User: One tyrosine, in a loop of the DUF6884 domain-containing protein, sits against all three heavy-chain loops of an antibody. Can we use it as the way into this interface? The antibody is an Fv, a heavy and a light variable domain.

Target sequence: MKIYITHCSAQKNDLVKGSAVPPDVLYTSSKIQGFINNCKKLNVEWAIFSDLYGVIFSYEQIEWYDKHPNKVTETEYQQLLSEFDEKLRNYSEIWFYHHPKYFHKIYKRILDETTLKNKLHTFTHIYEIT

Starting antibody, the first reference: VH: QVQLQQSGPELVRPGVSVKISCKGSGYTDTPYKMHWVKQSHAKSLEWIGVFHTVNGNINYNQKFKGRATMTVDKSSSTAYMELARLTSEDSAIYYCARENLRNILKSAMEYWGQGTSVTVSS VL: DIVLTQSPASLAVSLGQRATISCRASESLYYKRKNSLNWFQQKPGQPPKLLISAASYLRSGVPARFIGSGSGTDFSLNIHPVEEDDTAMYFCQQSLRFRSTFGGGTKLEIK

Predicted starting complex, target first:
């Protein structure tokens, strides 16, 4: 069982504030939409890593939020890490997007500290999704 | 309109296992978690565990870990809970309860089976 | 495990009056913008019925006279006005992370 994950972005759909929506409706950046559309075409599992909600599966619905990764406290980080490990423990391969130049230290820290490290891979381009 | 139909009453001797079924109907394709809950004669509710039907994650109450086994047959929409090495303290009503995974901020055990009575008699 | 302490264990309330049921958690239930506390009603011979999720979200088909409130560690269920049909057991339940626990229950009788 394989899953592809990208981190969230600030660009969100303001029209859905106050409603629970899936992540493909919430996140509007062209990069995230490109990632999602590619995963759908290839029929592979995907998720978004949110600085607030942690791992959001494609079928989960969440509400609009504003959370900068620099505002994640140590307590919040430990909760994000614990949930990452729990939600993903049954996957045999976990592919996390790593932008070659812009990758926040909080995502790097998750990848370094996860108990799932030996199942964890990184990718830099959507064309690596198979 | 989700409905959960559980298997019938069980009268068993100590030391054996019981396997309870929970068949879902009601048209929904919504991803869900299936919970199992014990209710003893003292009316207290005790959470046994949960099965996440999409990612296969299972979480048990530590009290039941190693004795309870939860499975799901997606093709028949049927969840199962097997409890091993029964004692008289396991005599109770056992419920399945479905939590639909739509809004993670508000989801809860909304749909319940009718309950399965298990009596352990020496 | 998170312990939920309900009070009172039993409550008798006159028709039309207010019933208040408390639930106290051994640690905060606030996580990801949600107070993960739910309220259930159970009548004899029936499974539990979900009344309120996320501390205060009234479920579809539940009368508006049921009001959940509180956050963190202290929660309450208020029923006003109390009706004859409200005679039941009431349970709080937490679902904070990947495991759940129930309160000990409160028996409500209409006198």
């Amino acid at each position: 069982m394989k899953i592809y994950i990208t981190h969230c972005s600030a660009q969100k759909n303001d029209l859905v504030k106050g409603s629970a929506v899936p992540p493909d409706v919430l996140y509007t950046s062209s990069k995230i939409q490109g990632f999602i559309n590619n995963c759908k075409k290839l029929n592979v599992e995907w998720a978004i890593f949110s600085d607030l909600y942690g791992v959001i599966f494609s079928y989960e619905q969440i509400e609009w939020y504003d959370k900068h990764p620099n505002k994640v406290t140590e307590t919040e980080y430990q909760q994000l890490l614990s949930e990452f490990d729990e939600k993903l423990r049954n996957y045999s391969e976990i592919w996390f997007y790593h932008h070659p130049k812009y990758f926040h230290k909080i995502y790097k820290r998750i990848l370094d500290e996860t108990t799932l490290k030996n199942k964890l891979h990184t990718f830099t381009h959507i064309y690596e999704i198979t | 309109q989700v409905q959960l139909q559980q298997s019938g009453p069980e009268l068993v001797r100590p030391g054996v296992s019981v396997k309870i079924s929970c068949k879902g109907s009601g048209y929904t394709d919504t991803p869900y978690k299936m919970h199992w809950v014990k209710q003893s004669h003292a009316k207290s509710l005790e959470w046994i565990g949960v099965f996440h039907t999409v990612n296969g994650n299972i979480n048990y109450n530590q009290k039941f870990k190693g004795r309870a086994t939860m499975t799901v047959d997606k093709s028949s929409s049927t969840a199962y809970m097997e409890l091993a090495r029964l004692t008289s303290e396991d005599s109770a009503i056992y419920y399945c309860a479905r939590e639909n995974l739509r809004n993670i901020l508000k989801s809860a055990m909304e749909y319940w089976g009718q309950g399965t009575s298990v009596t352990v008699s020496s | 495990d998170i312990v939920l302490t309900q009070s009172p264990a039993s409550l008798a309330v006159s028709l039309g009056q207010r019933a208040t049921i408390s639930c106290r958690a051994s640690e905060s239930l606030y996580y990801k913008r949600k107070n993960s506390l739910n309220w259930f009603q159970q009548k004899p011979g029936q499974p539990p019925k979900l009344l309120i999720s996320a501390a205060s979200y009234l479920r579809s088909g539940v009368p508006a006279r049921f009001i959940g409130s509180g956050s963190g560690t202290d929660f309450s269920l208020n029923i006003h006005p109390v009706e004859e049909d409200d005679t039941a057991m009431y349970f709080c339940q937490q679902s904070l992370r990947f495991r759940s626990t129930f309160g000990g229950g409160t028996k409500l009788e209409i006198k």

Advisor: Yes. That residue is the target's Y59. H:P31, H:H52, H:V54 and H:L101 all lie against it. Nearby are an acidic helix with E83 and E86, and a loop with R89 and N90. The prefixes H: and L: mark the antibody's chains, numbered straight along each sequence; residues without a prefix belong to the target. Structures and binding effects here are all computed, not measured. A candidate becomes the new reference only if it is predicted to bind better.

User: Start with H:I104S. H:I104, in CDR-H3, rests on E60 and I62 and pairs backbone to backbone with Q61. Is predicted binding going down after this mutation?

Advisor: Yes, it is predicted to go down, and the reference stays. H:S104 still touches E60, and its side chain hydrogen-bonds to the backbone of Q61, but it no longer reaches I62. Serine is small and polar, so lost greasy contact is a likely reason.

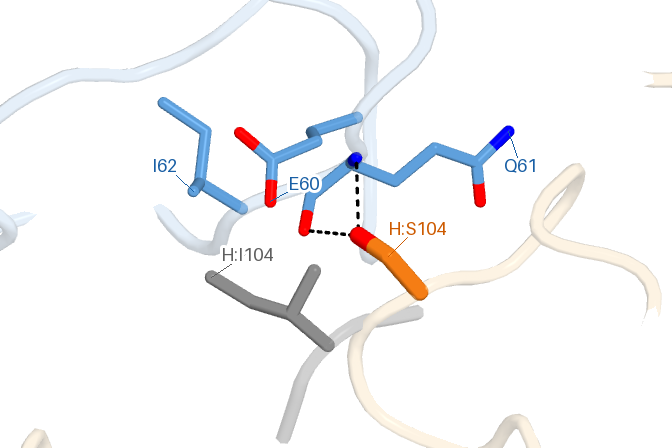
H:I104S beside target residues E60, Q61 and I62, with the old side chain in gray, the new one in orange and the target in blue. The close-ups each come from a single predicted structure, whose polar contacts are dashed; the text goes by what most predictions agree on, which may be fewer bonds.

User: H:I104M keeps that position greasy, starting from the same contacts. Is it correct to say that this candidate outperforms the reference in predicted binding?

Advisor: Incorrect; it is predicted to underperform, so the reference is unchanged. H:M104 keeps the contacts with E60 and I62 and the backbone pairing with Q61. H:H52 loses its packing on Y59, but the contacts at position 104 itself don't explain the drop.

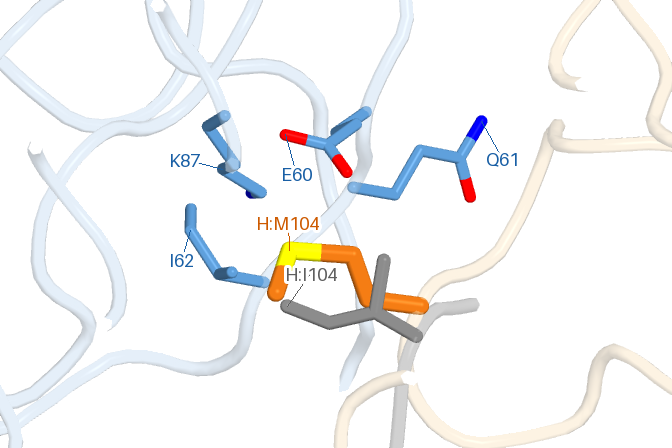
H:I104M beside target residues E60, Q61 and I62.

User: The next candidate combines H:R102T, L:K32R and L:S95D. H:R102 pairs with Q61 through its backbone. L:K32, in CDR-L1, forms a salt bridge with E83, and hydrogen-bonds to and packs on Y53. L:S95 has no steady contact. Does predicted binding get worse or better?

Advisor: Most likely neither, and the reference stays. H:T102 keeps the backbone pairing, L:R32 repeats every contact of the lysine, and L:D95 still touches nothing steadily. Arginine carries the same positive charge as lysine, which probably helps it stand in.

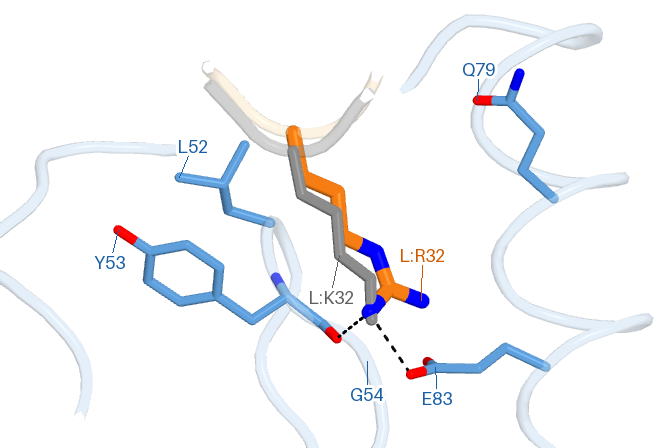
L:K32R beside target residues Y53 and E83.

User: H:N59, in CDR-H2, hydrogen-bonds to E86. Does the H:N59D candidate hold on to the target more tightly in the model?

Advisor: Seemingly not; its predicted grip loosens, and the reference is kept. H:D59 gives up E86 for a salt bridge with R89, while H:H52 loses its contacts with Y59. The likely problem is a negative charge brought close to the acidic E86.

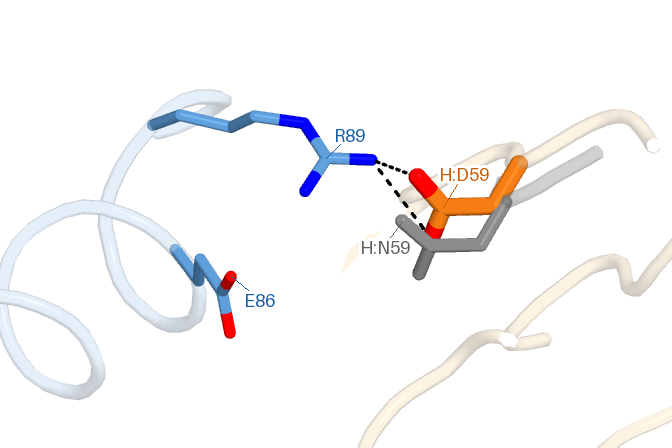
H:N59D beside target residues E86 and R89.

User: Now L:K32P with L:F98I. The lysine has its salt bridge with E83 and its contacts with Y53; L:F98, in CDR-L3, packs on E83 and E86. Is predicted binding going down?

Advisor: Yes, by a large margin, so the reference stands. L:P32 only packs on L52 and Y53, and L:I98 touches E86 but not E83. Proline has no charge to offer E83, a plausible cause, though the two mutations can't be separated.

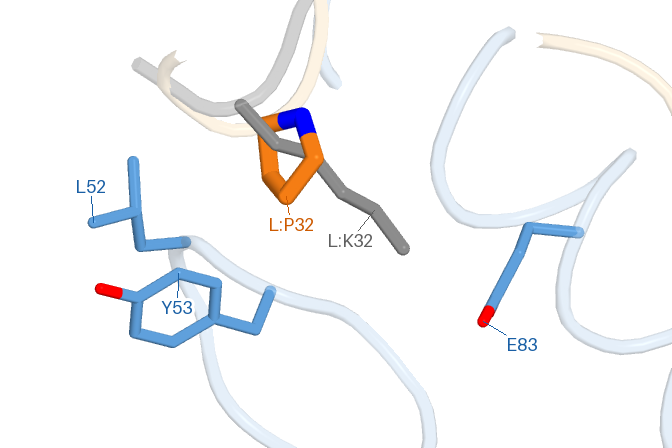
L:K32P beside target residues L52, Y53 and E83.

User: L:R97, also in CDR-L3, lies on Q79. Does the L:R97Y candidate outperform the reference in predicted binding?

Advisor: No; performance is predicted to be on par, and the reference remains. L:Y97 makes only fleeting contact with Q79. The arginine's charge seems to matter little here, as it has no charged partner in the model.

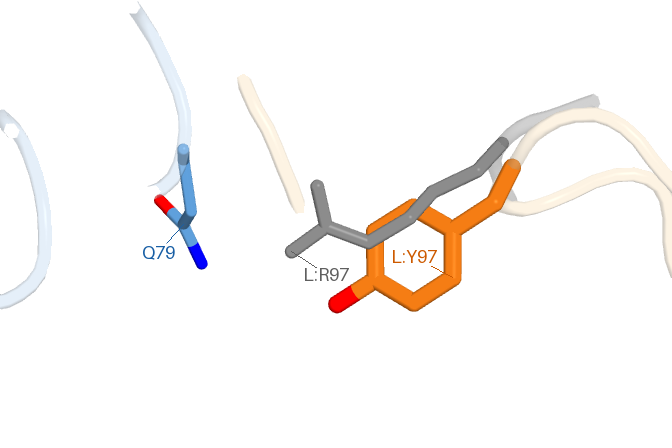
L:R97Y beside target residue Q79.

User: Take H:H52N together with L:Y31K. H:H52 hydrogen-bonds to and packs on Y59, and L:Y31 packs on Q79. Does predicted binding get worse or better?

Advisor: Much worse, most likely, and the reference is retained. The model can't place either new side chain reliably, so there are no new contacts to read. Asparagine lacks histidine's aromatic ring, which may cost contact with Y59, but the pair hides which mutation does the harm.

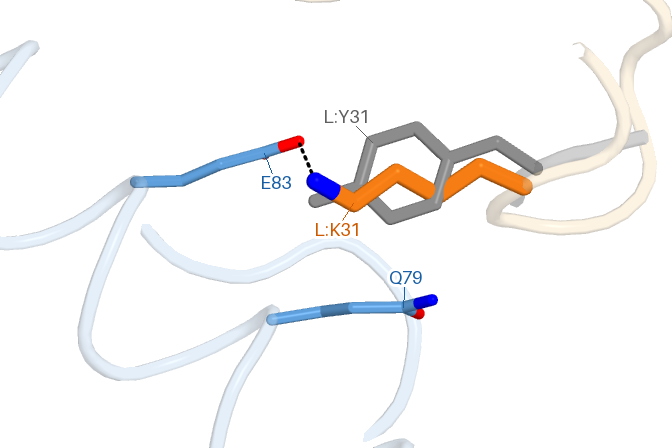
L:Y31K beside target residues Q79 and E83.

User: What about H:R102F, H:N103L and L:R97Y together? H:R102 has its backbone pairing with Q61, H:N103 packs on A20, and L:R97 lies on Q79. Does this candidate hold on more tightly in the model?

Advisor: Seemingly not; its predicted grip loosens greatly, and the reference stays. H:F102 keeps the pairing and adds packing on Q61, while H:L103 and L:Y97 make only weak contact. Since L:R97Y alone is predicted to be neutral, the heavy-chain pair is the likelier source. The contacts don't show why.

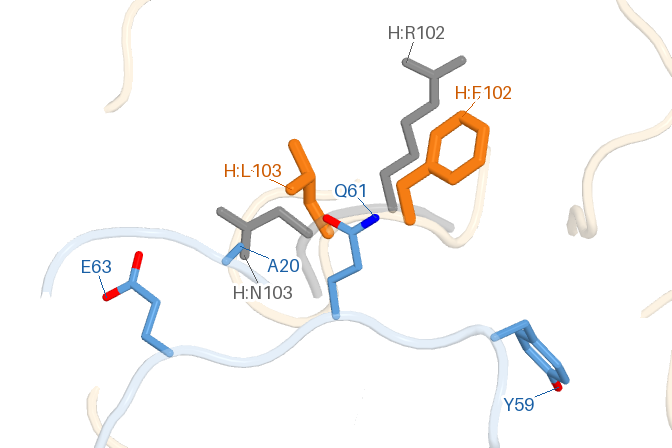
H:R102F and H:N103L beside target residues A20, Y59 and Q61.

User: Next come H:N55F, H:I104K and L:Y31S. H:N55 packs on Y91 and bonds to N90 through its backbone. H:I104 has its contacts with E60, Q61 and I62, and L:Y31 lies on Q79. Is predicted binding going down?

Advisor: Yes, steeply, and the reference holds. None of the three new residues has a dependable modelled position. Putting a charged lysine where isoleucine meets I62 is one plausible cost, but the blame can't be divided.

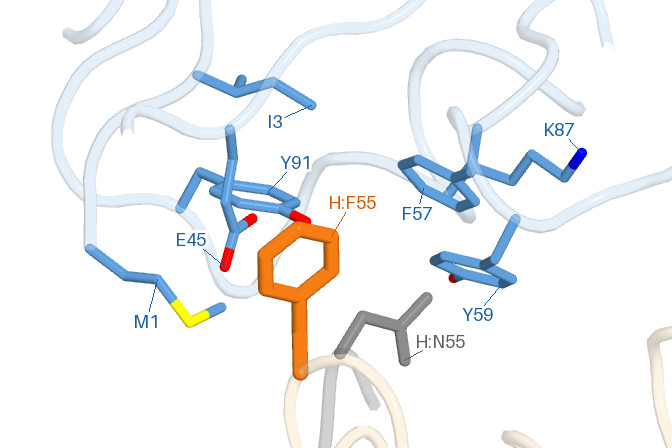
H:N55F laid onto the earlier design's pose, beside target residues M1, Y59 and Y91.

User: Then H:G56A, H:R102Q and L:F98N. H:G56 bonds to N90 through its backbone, H:R102 pairs with Q61, and L:F98 packs on E83 and E86. Does this candidate outperform the reference in predicted binding?

Advisor: No; it is predicted to underperform, leaving the reference as it was. H:A56 and H:Q102 keep their backbone bonds, and H:Q102 also packs on Q61. L:N98 swaps packing for a hydrogen bond to E86. Losing the phenyl ring's bulk may hurt, but no single mutation is isolated.

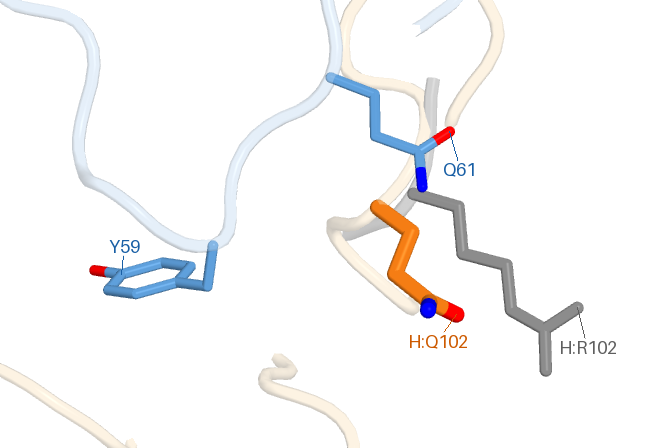
H:R102Q beside target residues Y59 and Q61.

User: L:K32R returns, now with H:N100S. The lysine contacts Y53 and E83 as before, and H:N100 has no steady contact. Does predicted binding get worse or better?

Advisor: Better, most likely, so this candidate becomes the reference with both mutations. L:R32 keeps the salt bridge with E83 and the contacts with Y53, though it sits near the like-charged K87. H:S100 still touches nothing steadily, and H:H52 loses its contacts with Y59. The contacts don't explain the gain, nor which mutation brings it.

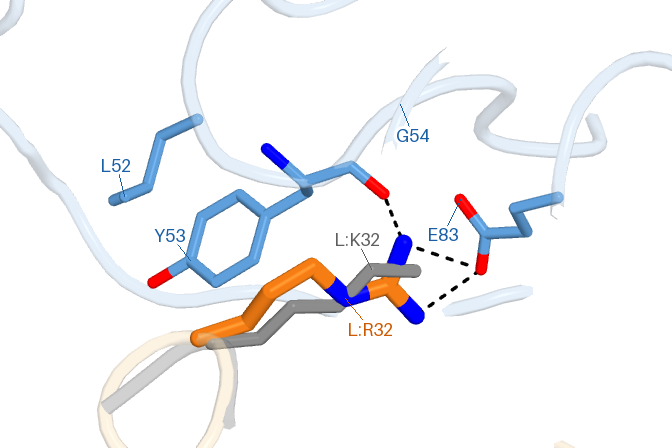
L:K32R beside target residues L52, Y53 and E83.

User: From that reference, try H:G56P, H:I58V and L:R32Q. H:G56 bonds to N90 and H:I58 to R89, both through their backbones, and L:R32 has its salt bridge with E83. Does this candidate hold on more tightly in the model?

Advisor: Seemingly not; its predicted grip is far weaker, and the reference stays. H:P56 and H:V58 keep their backbone bonds, and the proline also packs on M1, N90 and Y91. L:Q32 bonds to the backbone of L52 and Y53 but loses the salt bridge. Glutamine's missing charge is a reasonable suspect, not a proven one.

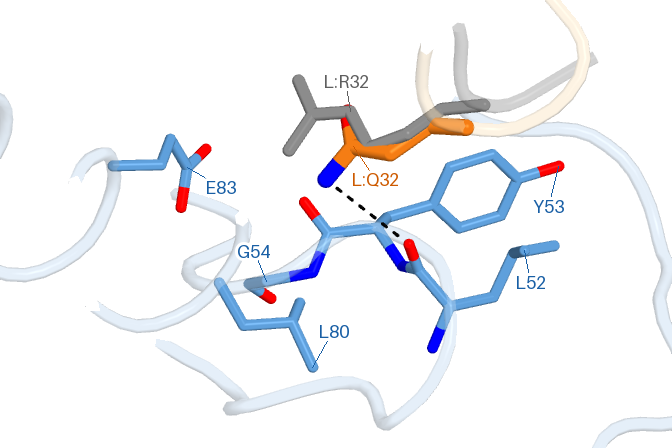
L:R32Q beside target residues L52, Y53 and E83.

User: Now H:R102T by itself, at the residue whose backbone pairs with Q61. Is predicted binding going down?

Advisor: No, it stays level, and the reference keeps its arginine. H:T102 holds the same pairing and packs on Q61. The backbone bond doesn't need a particular side chain, which probably explains the tolerance.

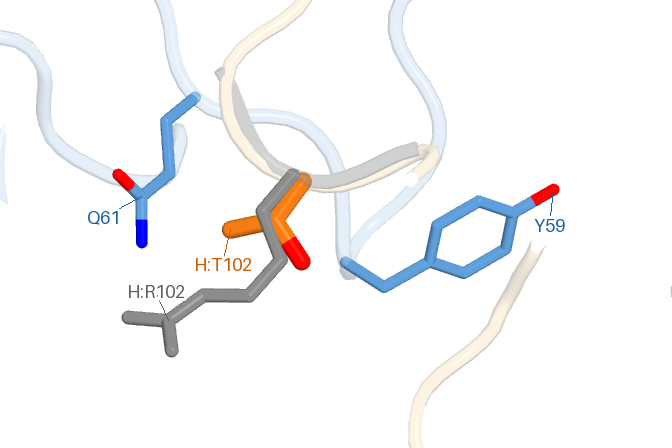
H:R102T beside target residues Y59 and Q61.

User: H:I58W puts a large aromatic residue in CDR-H2, where H:I58 bonds to R89 through its backbone. Is it correct to say that it outperforms the reference in predicted binding?

Advisor: Correct; it is predicted to outperform, and it becomes the reference. H:W58 keeps the backbone bond but shows no side-chain contact of its own. Around it, H:H52 regains its contacts with Y59 and H:N57 hydrogen-bonds to R89, while H:G56 loses its bond to N90. Any benefit from the tryptophan's bulk therefore looks indirect.

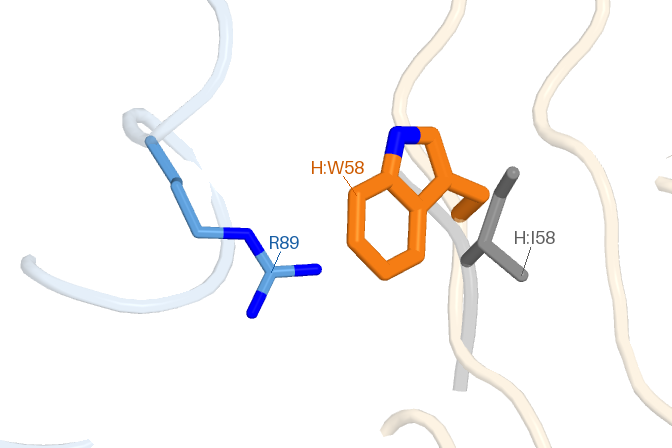
H:I58W beside target residue R89.

User: Next are H:N59Q, L:Y31S and L:L96S. In this reference H:N59 only grazes E86, L:Y31 packs on Q79 and hydrogen-bonds to its backbone, and L:L96 has no steady contact. Does predicted binding get worse or better?

Advisor: Better, most likely, and all three mutations carry forward. H:Q59 hydrogen-bonds to and packs on E86, L:S31 hydrogen-bonds to Q79, and L:S96 remains without steady contact. Glutamine's extra length may help it reach E86, but the gain belongs to the trio.

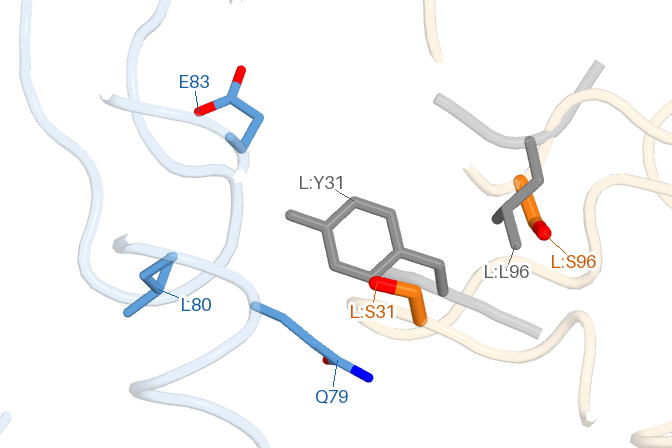
L:Y31S and L:L96S beside target residues Q79 and E83.

User: H:N57 hydrogen-bonds to R89 and to the backbone of E86, and packs on N90. Does the H:N57S candidate hold on more tightly in the model?

Advisor: Seemingly not; its predicted grip loosens sharply, and the reference stays. H:S57 still packs on N90, but both hydrogen bonds vanish. Serine's shorter side chain probably can't replace them.

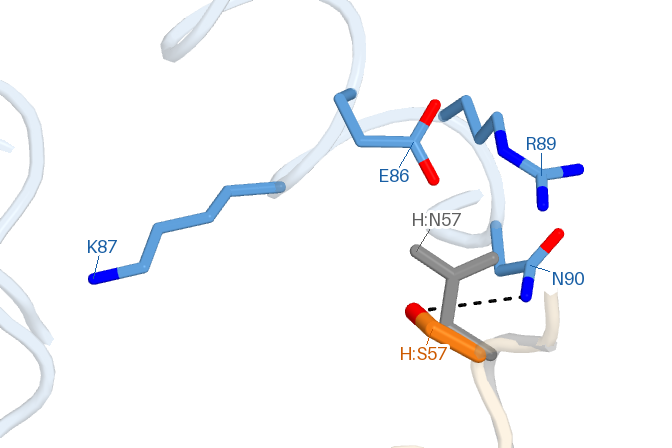
H:N57S beside target residues E86, R89 and N90.

User: Last, H:Q59K. The glutamine hydrogen-bonds to and packs on E86. Is predicted binding going down?

Advisor: No, it stays level, so the reference keeps glutamine. H:K59 forms a salt bridge with E86 but sits near the like-charged R89. Those two effects may roughly cancel.

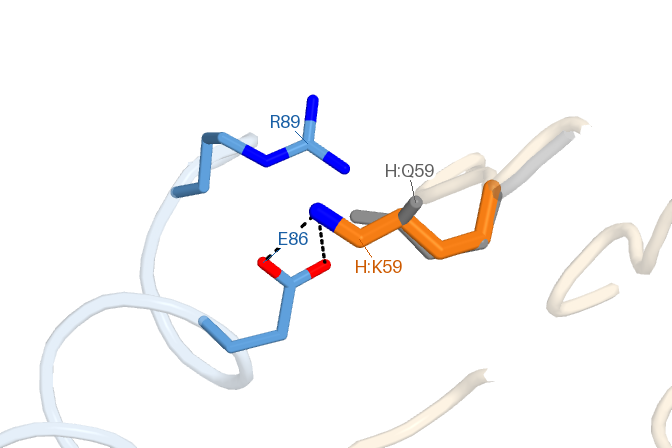
H:Q59K beside target residues E86 and R89.

User: Which design is the overall best, then?

Advisor: The reference after H:N59Q, L:Y31S and L:L96S, which also carries H:N100S, L:K32R and H:I58W. It is predicted to bind far better than the starting antibody.

Final antibody: VH: QVQLQQSGPELVRPGVSVKISCKGSGYTDTPYKMHWVKQSHAKSLEWIGVFHTVNGNWQYNQKFKGRATMTVDKSSSTAYMELARLTSEDSAIYYCARESLRNILKSAMEYWGQGTSVTVSS VL: DIVLTQSPASLAVSLGQRATISCRASESLYSRRKNSLNWFQQKPGQPPKLLISAASYLRSGVPARFIGSGSGTDFSLNIHPVEEDDTAMYFCQQSSRFRSTFGGGTKLEIK

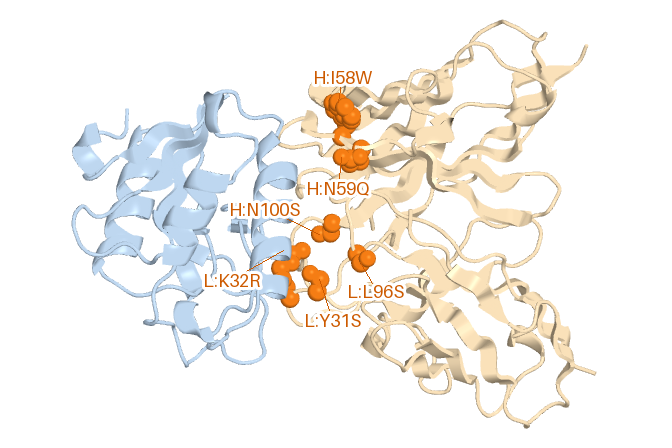
The whole final complex, with the target in pale blue, the antibody in pale orange and the side chains that differ from the start as orange spheres.

User: What does this target want from a binder?

Advisor: In CDR-H2, the predictions favor asparagine at H:57, whose side chain bonds to R89 and the backbone of E86; serine alone costs a great deal. At H:59, facing E86, they favor a neutral or positive side chain such as glutamine or lysine, and disfavor aspartate. Tryptophan does well at H:58. Histidine at H:52 suits Y59, though its only replacement is tested alongside another mutation.

In CDR-H3, keep isoleucine at H:104, against E60 and I62: serine and even methionine are predicted to weaken binding. H:102 works through its backbone, so threonine serves as well as arginine, but phenylalanine and glutamine appear only in losing combinations.

On the light chain, a positive residue at L:32 suits E83. Proline and glutamine there accompany large predicted losses, always with other mutations, so that lesson is probable rather than settled. The same caution applies to keeping phenylalanine at L:98, near E86. L:97 is forgiving, since tyrosine matches arginine. Above all, avoid bringing negative charge to the E83 and E86 side, or trading away side chains that bond there for shorter ones.